Engineer: The target is the ribosomal RNA adenine methylase transferase N-terminal domain-containing protein from Chloroflexota.

Target sequence: MSLLALSIQVYGKPEIAANIPAEAFYPPPKVDSAVIRINLYPQPRIPAPFLDDFFRLAKAGFSQKRKTLRNALAGGLRISTTESENLLRTAGIDPRRRAETLNLDEWGKLVKAKP

Starting nanobody, numbered sequentially along the chain: QVQLQESGGGLVMTGGSLRLSCAVSGRNVRPFEMAWFRQAPGKEREFVSGMIWIAGAAYSADSVKDRFTISRDKTKNTVYLQMNSLKPEDTAVYYCAALIITPAPDGRGNILYLYWGQGTQVTVSS

A model of the two together, with the target as the first chain:
């Protein structure tokens, strides 16, 4: 799961679409590009008042490759590892997990656990 | 018709700054994400910096995150790349890319359609 993939899921349900031929792009890419079909929700899956916090948390989590969420959130949010661990455990998330393993619902719980 | 128009490239000395712009034109354009990529001679195109448009969330490649800043002007459908402390290794053609929410050709919802600009040359001399 990447930050782009999470952001898509906030705003709509993705489906794998048929490939669009490279000549439909400008300049043409060297490989065929995939097109993502998106069934937009009427409202984002992360409530609008929490979107800034959601993206701040997700950016922090993805900013440090191969780091646990405990360490990535501590660094990205400038909080102690103890505070980071408490946040994750309040959200029901094992602090040793990495950002790429969380789904959108888990990120949503993390946003709600933030003070 | 969606079109991307880049500007702001040029020749600059090491340590200097440049500001690139990319404007999206077209009727009822709905950007989802806009980003900058670059391609140096003999190298593959690489990601530089991106903006998740509908959230205003910016992110950058590790190699440039402390020197380059992406920003947007929603009223002009424009992203900017402020490039500071430029180095010779930043020399490349810089491309704007945009994912645009587009009605699907088969009439079933929407797709994220990828558009590319023509590129603008940035040359950093020592």
């Amino acid at each position: 799961m990447s930050l782009l993939a999470l952001s898509i899921q906030v705003y709509g349900k993705p489906e794998i679409a048929a490939n669009i031929p490279a000549e439909a792009f400008y300049p043409p890419p060297k490989v065929d590009s995939a097109v993502i079909r998106i069934n937009l929700y009427p409202q984002p899956r992360i409530p609008a008042p929490f979107l800034d916090d959601f993206f701040r948390l997700a950016k922090a989590g993805f900013s440090q490759k191969r780091k646990t969420l405990r360490n990535a959130l501590a660094g990205g949010l400038r909080i102690s590892t103890t505070e980071s661990e408490n946040l994750l455990r309040t959200a029901g998330i094992d602090p040793r997990r990495r950002a790429e393993t969380l789904n959108l619902d888990e990120w949503g719980k993390l946003v709600k656990a933030k003070p | 018709q969606v079109q991307l128009q880049e500007s702001g490239g040029g020749l600059v000395m090491t340590g200097g700054s440049l500001r690139l712009s990319c404007a999206v034109s077209g009727r009822n354009v709905r950007p989802f994400e806009m980003a900058w990529f670059r391609q140096a001679p003999g190298k593959e195109r690489e990601f530089v910096s991106g903006m998740i448009w509908i959230a205003g969330a910016a992110y950058s490649a590790d190699s440039v995150k402390d020197r380059f800043t992406i920003s947007r002007d929603k009223t002009k459908n424009t992203v900017y790349l402020q490039m500071n402390s430029l180095k010779p290794e930043d020399t490349a053609v810089y491309y704007c890319a945009a994912l645009i929410i587009t009605p699907a050709p088969d009439g079933r919802g929407n797709i994220l359609y990828l558009y590319w600009g023509q590129g603008t040359q940035v040359t950093v001399s020592s």

Analyst: All structures and binding effects discussed here are computed predictions, and none is a measurement.

Engineer: The first trial changes the binder's isoleucine 54 to arginine, in CDR2. What happens?

Analyst: It ranks worse, so the starting design remains the parent, the best design so far. The mutation replaces a branched hydrocarbon with a long, positively charged side chain. Neither version has a reliable placement on the target, so a preference for a nonpolar residue here is only an inference.

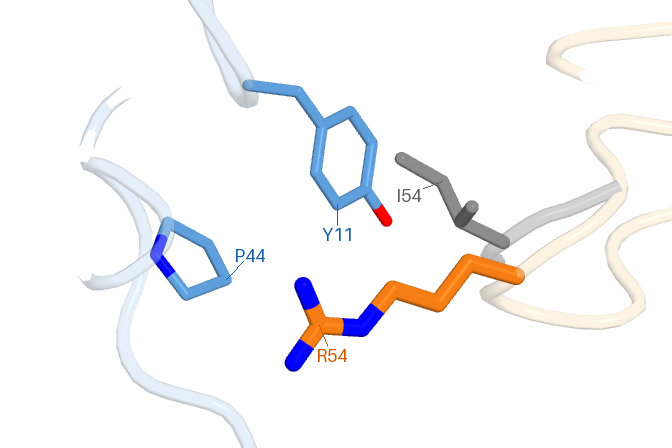
Isoleucine 54 to arginine near target Tyr11 and Pro44, with the old side chain gray, the new one orange and target residues blue. The close-ups each come from a single predicted structure, whose polar contacts are dashed; the text goes by what most predictions agree on, which may be fewer bonds.

Engineer: What about its CDR2 neighbor, alanine 55 to valine?

Analyst: Predicted affinity is lower, and alanine stays. Valine adds two methyl groups and branches close to the backbone. The position may have little room, although the docking is too uncertain, before and after, to identify a clash.

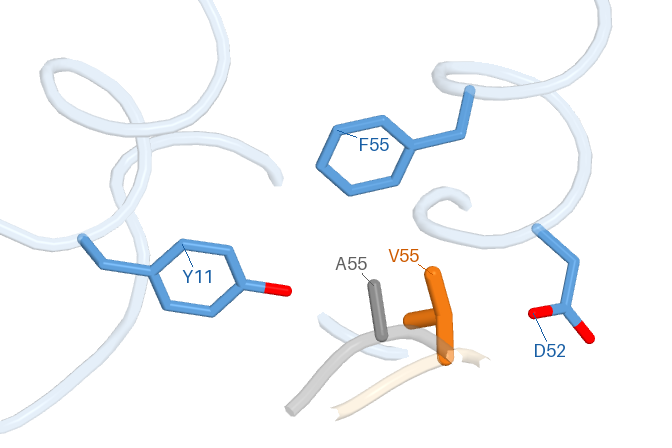
Alanine 55 to valine, shown with target Tyr11, Asp52 and Phe55.

Engineer: In CDR3, how does tyrosine 115 to asparagine fare?

Analyst: It ranks about level with the parent and is not kept. An aromatic ring gives way to a small polar amide, and the binder still lacks a dependable position on the target. The ring seems to contribute little in this background.

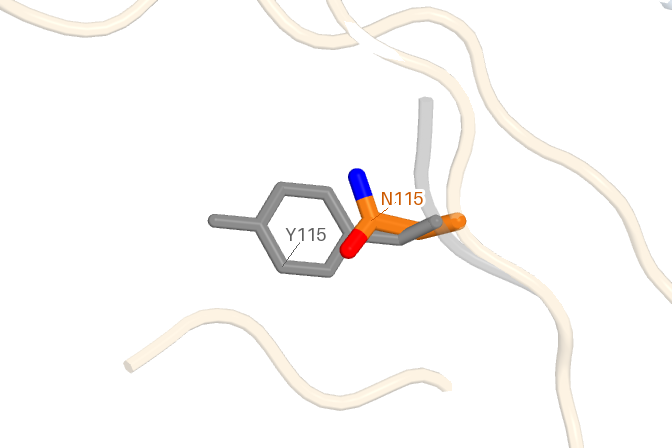
Tyrosine 115 to asparagine, with no target residue near enough to draw.

Engineer: And aspartate 106 to serine, in the same loop?

Analyst: That variant is less likely to bind, by the model, so Asp106 remains. Serine can still form hydrogen bonds, but it is shorter and uncharged. The negative charge may be useful, though neither structure is certain enough to name a partner for it.

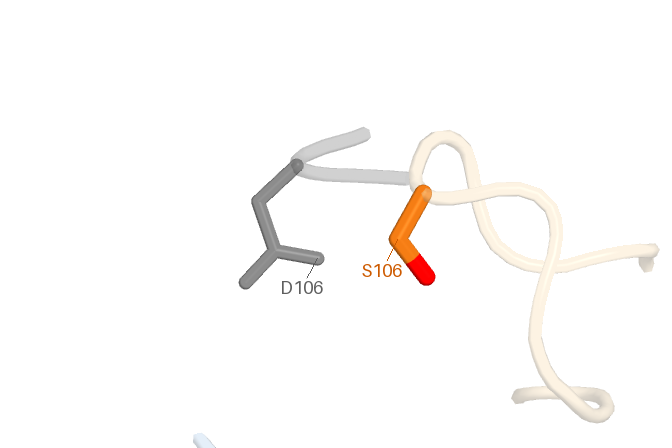
Aspartate 106 to serine, with the old binder laid onto the new pose and no target residue close enough to show.

Engineer: What does leucine 112 to glycine do, also in CDR3?

Analyst: It comes out behind in the prediction. Glycine removes the whole hydrophobic side chain and makes the backbone more flexible. Either could be costly, and without a trustworthy complex the two cannot be separated.

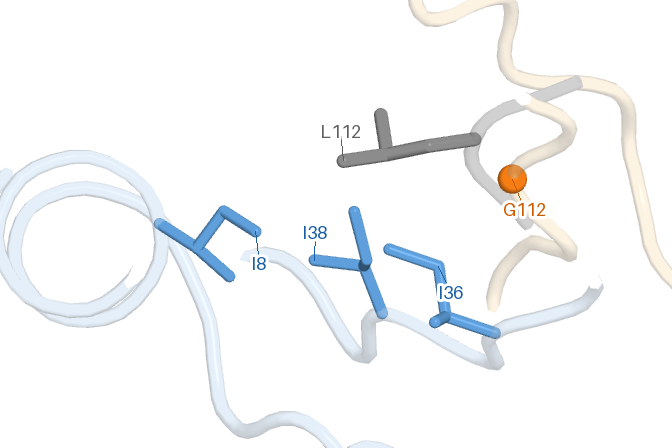
Leucine 112 to glycine beside target Ile8, Ile36 and Ile38.

Engineer: Suppose CDR3 takes alanine 104 to proline.

Analyst: The design ranks worse. Proline restricts the backbone and removes its amide hydrogen, which might disfavor a loop shape that alanine allows. There are no reliable contacts for either residue to check that against.

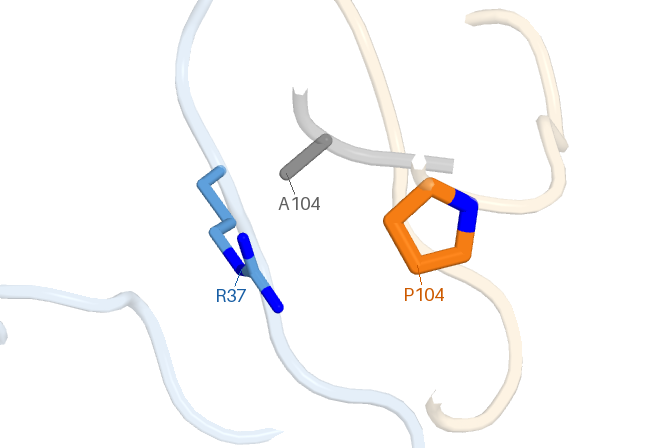
Alanine 104 to proline, with target Arg37.

Engineer: Over in CDR1, what comes of phenylalanine 32 to histidine?

Analyst: Predicted affinity is lower, so Phe32 is retained. Histidine keeps a flat ring, but a smaller and more polar one. That suggests the position prefers a hydrophobic ring, although how either binder meets the target is unresolved.

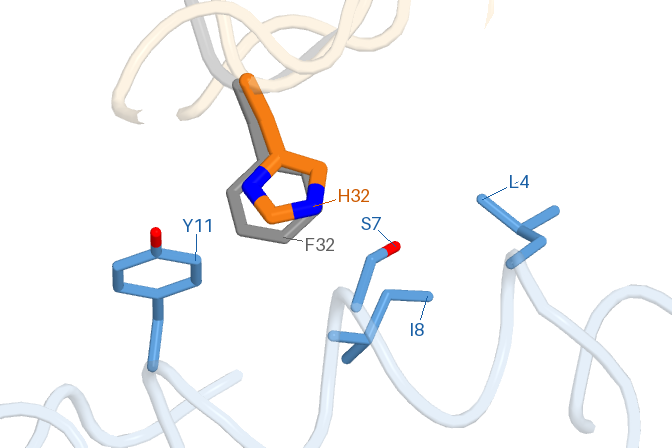
Phenylalanine 32 to histidine among target Leu4, Ser7, Ile8 and Tyr11.

Engineer: The next trial returns to CDR3 with tyrosine 115 to valine. How does it compare?

Analyst: The ranking is essentially unchanged, and the parent keeps its tyrosine. The placement remains uncertain too. Since both a polar amide and a small hydrocarbon can stand in for the ring, this side chain probably matters little to the starting design.

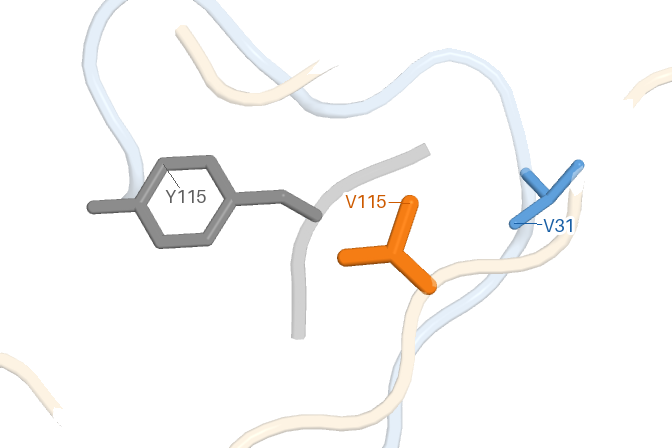
Tyrosine 115 to valine, shown with target Val31.

Engineer: How about isoleucine 52 to proline, in CDR2?

Analyst: By the model, it is less likely to bind. Proline offers less outward-reaching hydrophobic surface and may distort the start of the loop. That reasoning rests on general chemistry, since neither version docks convincingly.

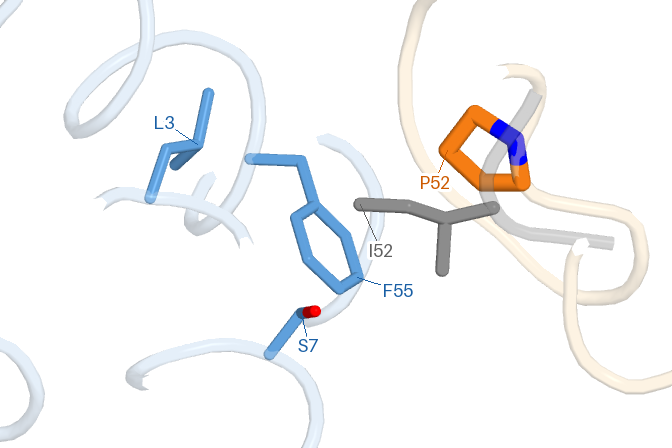
Isoleucine 52 to proline near target Leu3, Ser7 and Phe55.

Engineer: And at the other end of CDR2, tyrosine 59 to methionine?

Analyst: It comes out roughly even in the prediction, so the starting design is still the parent. A flexible, nonpolar thioether replaces the ring and its hydroxyl. No clear binding arrangement emerges with either, so contacts cannot explain the tolerance.

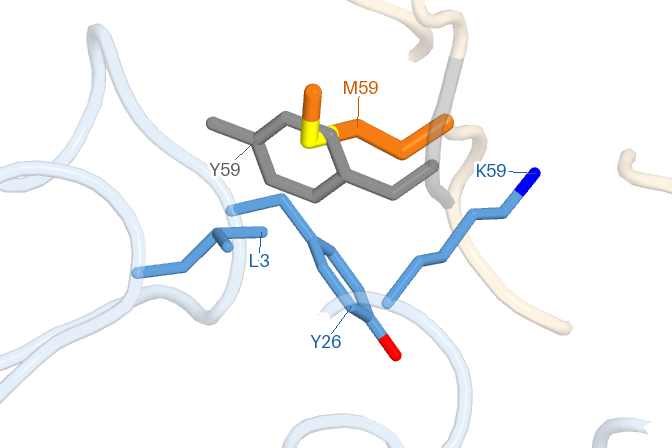
Tyrosine 59 to methionine, with target Leu3, Tyr26 and Lys59.

Engineer: What happens with arginine 30 to isoleucine, in CDR1?

Analyst: It ranks far better and becomes the new parent. With Arg30 the binder has no reliable placement; with Ile30 it takes up a defined one, in which the new side chain just grazes target Tyr11 and Leu40.

Engineer: Is such light contact enough to explain that?

Analyst: Probably not alone. Those two target residues offer largely nonpolar surface, where a long, charged arginine would shed water with little in return. Removing the arginine may therefore matter more than anything isoleucine adds.

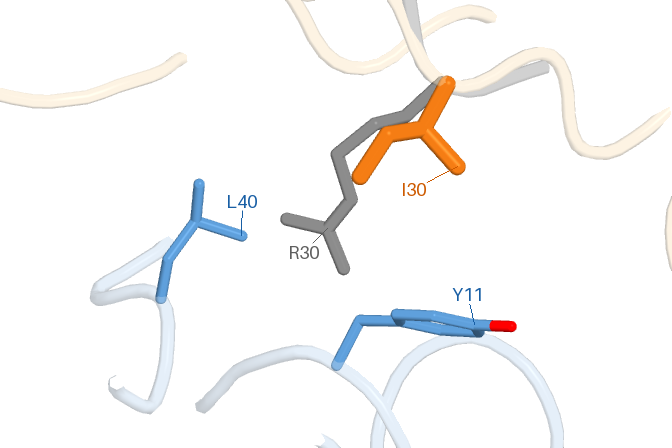
Arginine 30 to isoleucine near target Tyr11 and Leu40, with the old binder laid onto the new pose.

Engineer: With Ile30 in place, how does glutamate 33 to tyrosine do, also in CDR1?

Analyst: It comes out behind in the prediction, and Glu33 stays. The glutamate rests against target Leu4 and Phe25 and hydrogen bonds to the backbone of target Ala24. Tyrosine keeps only the Leu4 contact, and the binder shifts.

In CDR2, Ile52 gains contact with target Ser7 and Phe55, and Ala57 also reaches Phe55. However, binder Ala35 and Phe37 both leave target Phe25, and Phe37 loses target Pro28 as well. The bulky ring appears to trade a hydrogen bond and the fit around Phe25 for less valuable packing elsewhere.

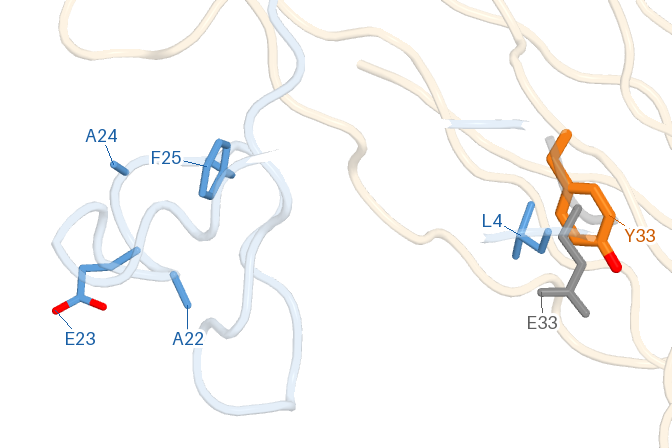
Glutamate 33 to tyrosine, with target Leu4, Ala22, Glu23, Ala24 and Phe25.

Engineer: Back in CDR2, what about alanine 55 to tryptophan?

Analyst: Predicted affinity is far lower. In the parent, the alanine methyl sits against target Leu3 and Phe55. With tryptophan, the binder no longer has a credible position on the target. A space suited to a methyl probably cannot hold an indole, which agrees with the earlier valine result.

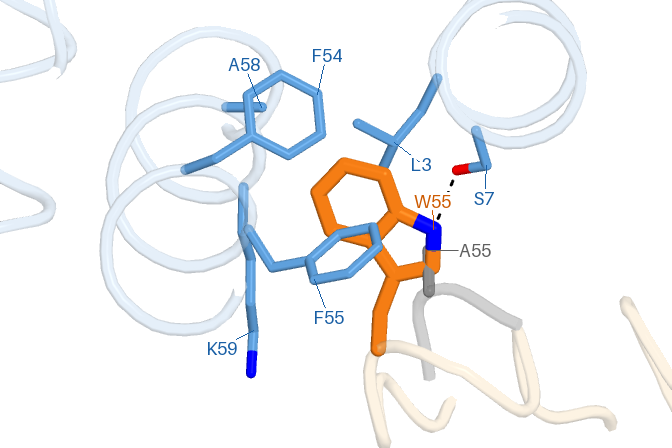
Alanine 55 to tryptophan among target Leu3, Ser7, Phe54, Phe55, Ala58 and Lys59.

Engineer: Next door, how does isoleucine 54 to leucine fare?

Analyst: Predicted affinity is higher, so Leu54 joins Ile30 in the parent. Both isomers lie against target Tyr11 and Phe55, while elsewhere binder Tyr113 loses contact with target Ser33 and Val35. The contacts alone therefore do not explain the gain. Leucine branches farther from the backbone and may fit the two rings more comfortably, while keeping the nonpolar character that arginine gives up at this position.

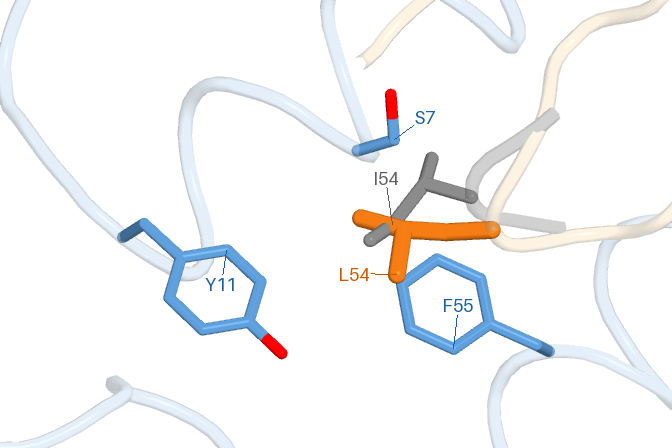
Isoleucine 54 to leucine beside target Ser7, Tyr11 and Phe55.

Engineer: On that parent, what does isoleucine 111 to glutamate do in CDR3?

Analyst: The variant is far less likely to bind, by the model. Ile111 lies over Val35 and Arg37 on a target strand, whereas Glu111 leaves the whole docking uncertain. One might expect glutamate to pair with the arginine, but a nearby opposite charge does not guarantee a salt bridge. This position probably needs to cover the valine and the hydrocarbon stem of the arginine, which a carboxylate does poorly.

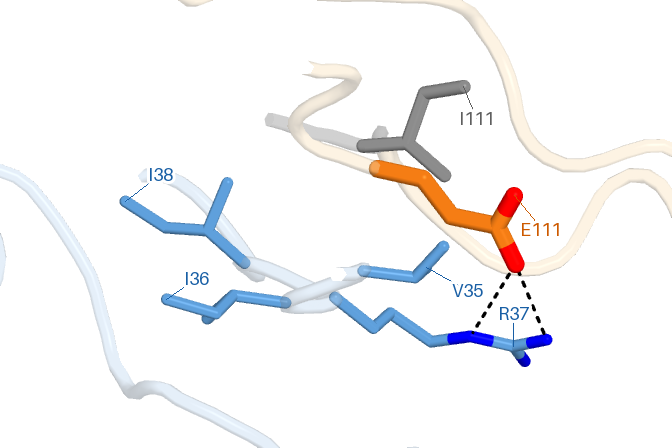
Isoleucine 111 to glutamate, with target Val35, Ile36, Arg37 and Ile38.

Engineer: What is the result for alanine 55 to glutamine, in CDR2?

Analyst: It ranks far worse. Alanine's fit against target Leu3 and Phe55 gives way to a complex with no dependable arrangement. Valine, tryptophan and glutamine differ widely in chemistry, but all are larger than alanine, so size is the likeliest shared problem.

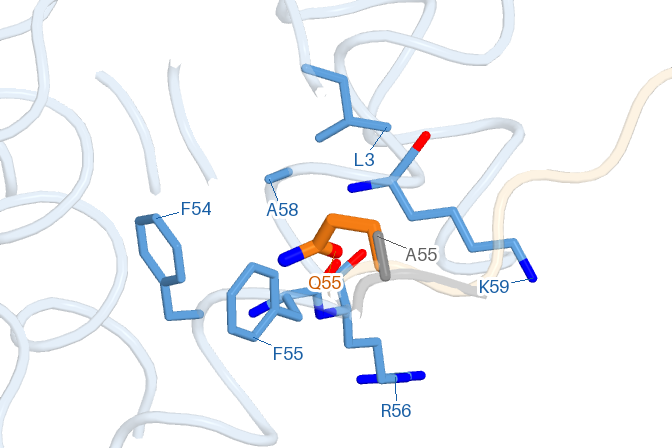
Alanine 55 to glutamine, with the variant laid onto the earlier pose near target Leu3, Phe54, Phe55, Arg56, Ala58 and Lys59.

Engineer: And glycine 56 to leucine, in the same loop?

Analyst: It comes out far behind in the prediction, so Gly56 stays. The glycine backbone hydrogen bonds to target Lys59, while leucine makes no consistent contact with the target. Other loops are affected too: binder Glu33 loses its packing against target Leu4, and binder Leu112 loses target Ile38. Glycine may permit a turn that leucine cannot easily adopt, so replacing it could disturb how the whole binder sits.

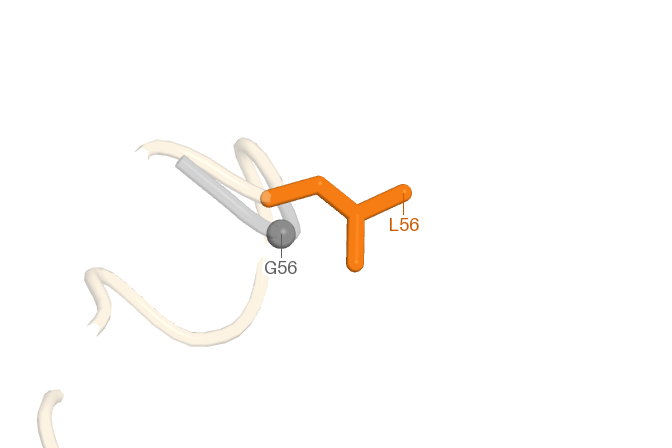
Glycine 56 to leucine, with the old binder laid onto the new pose and no target residue near enough to draw.

Engineer: Which design is best overall?

Analyst: The one carrying arginine 30 to isoleucine and isoleucine 54 to leucine. It ranks far better than the start, although confidence in its predicted interface is only moderate.

Its sequence is: QVQLQESGGGLVMTGGSLRLSCAVSGRNVIPFEMAWFRQAPGKEREFVSGMIWLAGAAYSADSVKDRFTISRDKTKNTVYLQMNSLKPEDTAVYYCAALIITPAPDGRGNILYLYWGQGTQVTVSS

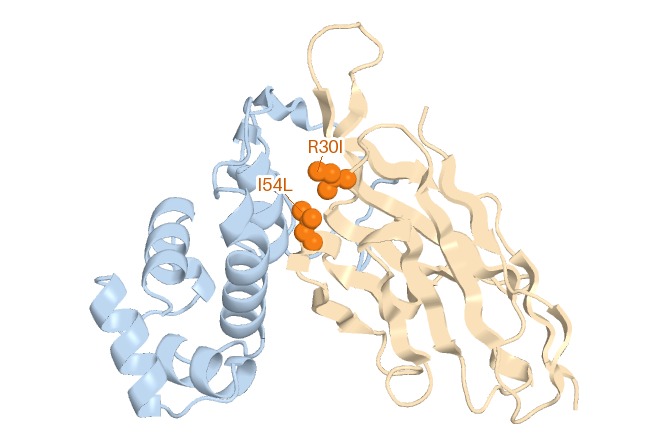
The whole final complex, with the target pale blue, the binder pale orange and the changed side chains, Ile30 and Leu54, as orange spheres.

Engineer: What does this target want from a binder?

Analyst: The predictions favor well-fitted nonpolar side chains against its helices. Binder Ile30, Phe32 and Leu54 gather around target Tyr11, with Phe32 also meeting target Ser7 and Ile8. Binder Ile52 covers target Leu3 and Leu4, while Leu54 and the small Ala55 share target Phe55. Beside them, glycine is preferred at binder position 56, whose backbone bonds to target Lys59.

The target's Phe25 loop is held by binder Glu33, Ala35, Ala97 and Leu114, along with framework Phe37 and Phe47. Only position 33 is varied among these, and glutamate, with its bond to target Ala24, is favored over tyrosine.

Along the target strand, binder Asn110 and Leu112 pair backbone to backbone with Ile38 and Ile36 respectively, and binder Ile101, Ile111 and Leu112 supply hydrophobic cover. Binder Asp106 forms a salt bridge with target Arg37, which may explain the serine result. Another links framework Lys74 to target Asp52, though no trial tests it.

Engineer: And what should a design avoid?

Analyst: The predictions disfavor arginine at binder positions 30 and 54, glutamate at 111, added bulk at 33, 55 or 56, and proline at 52 or 104. They also argue against giving up hydrophobic surface at 32 and 112, or the negative charge at 106. Positions 59 and 115 look more forgiving, but that evidence comes only from the starting design, whose placement is uncertain.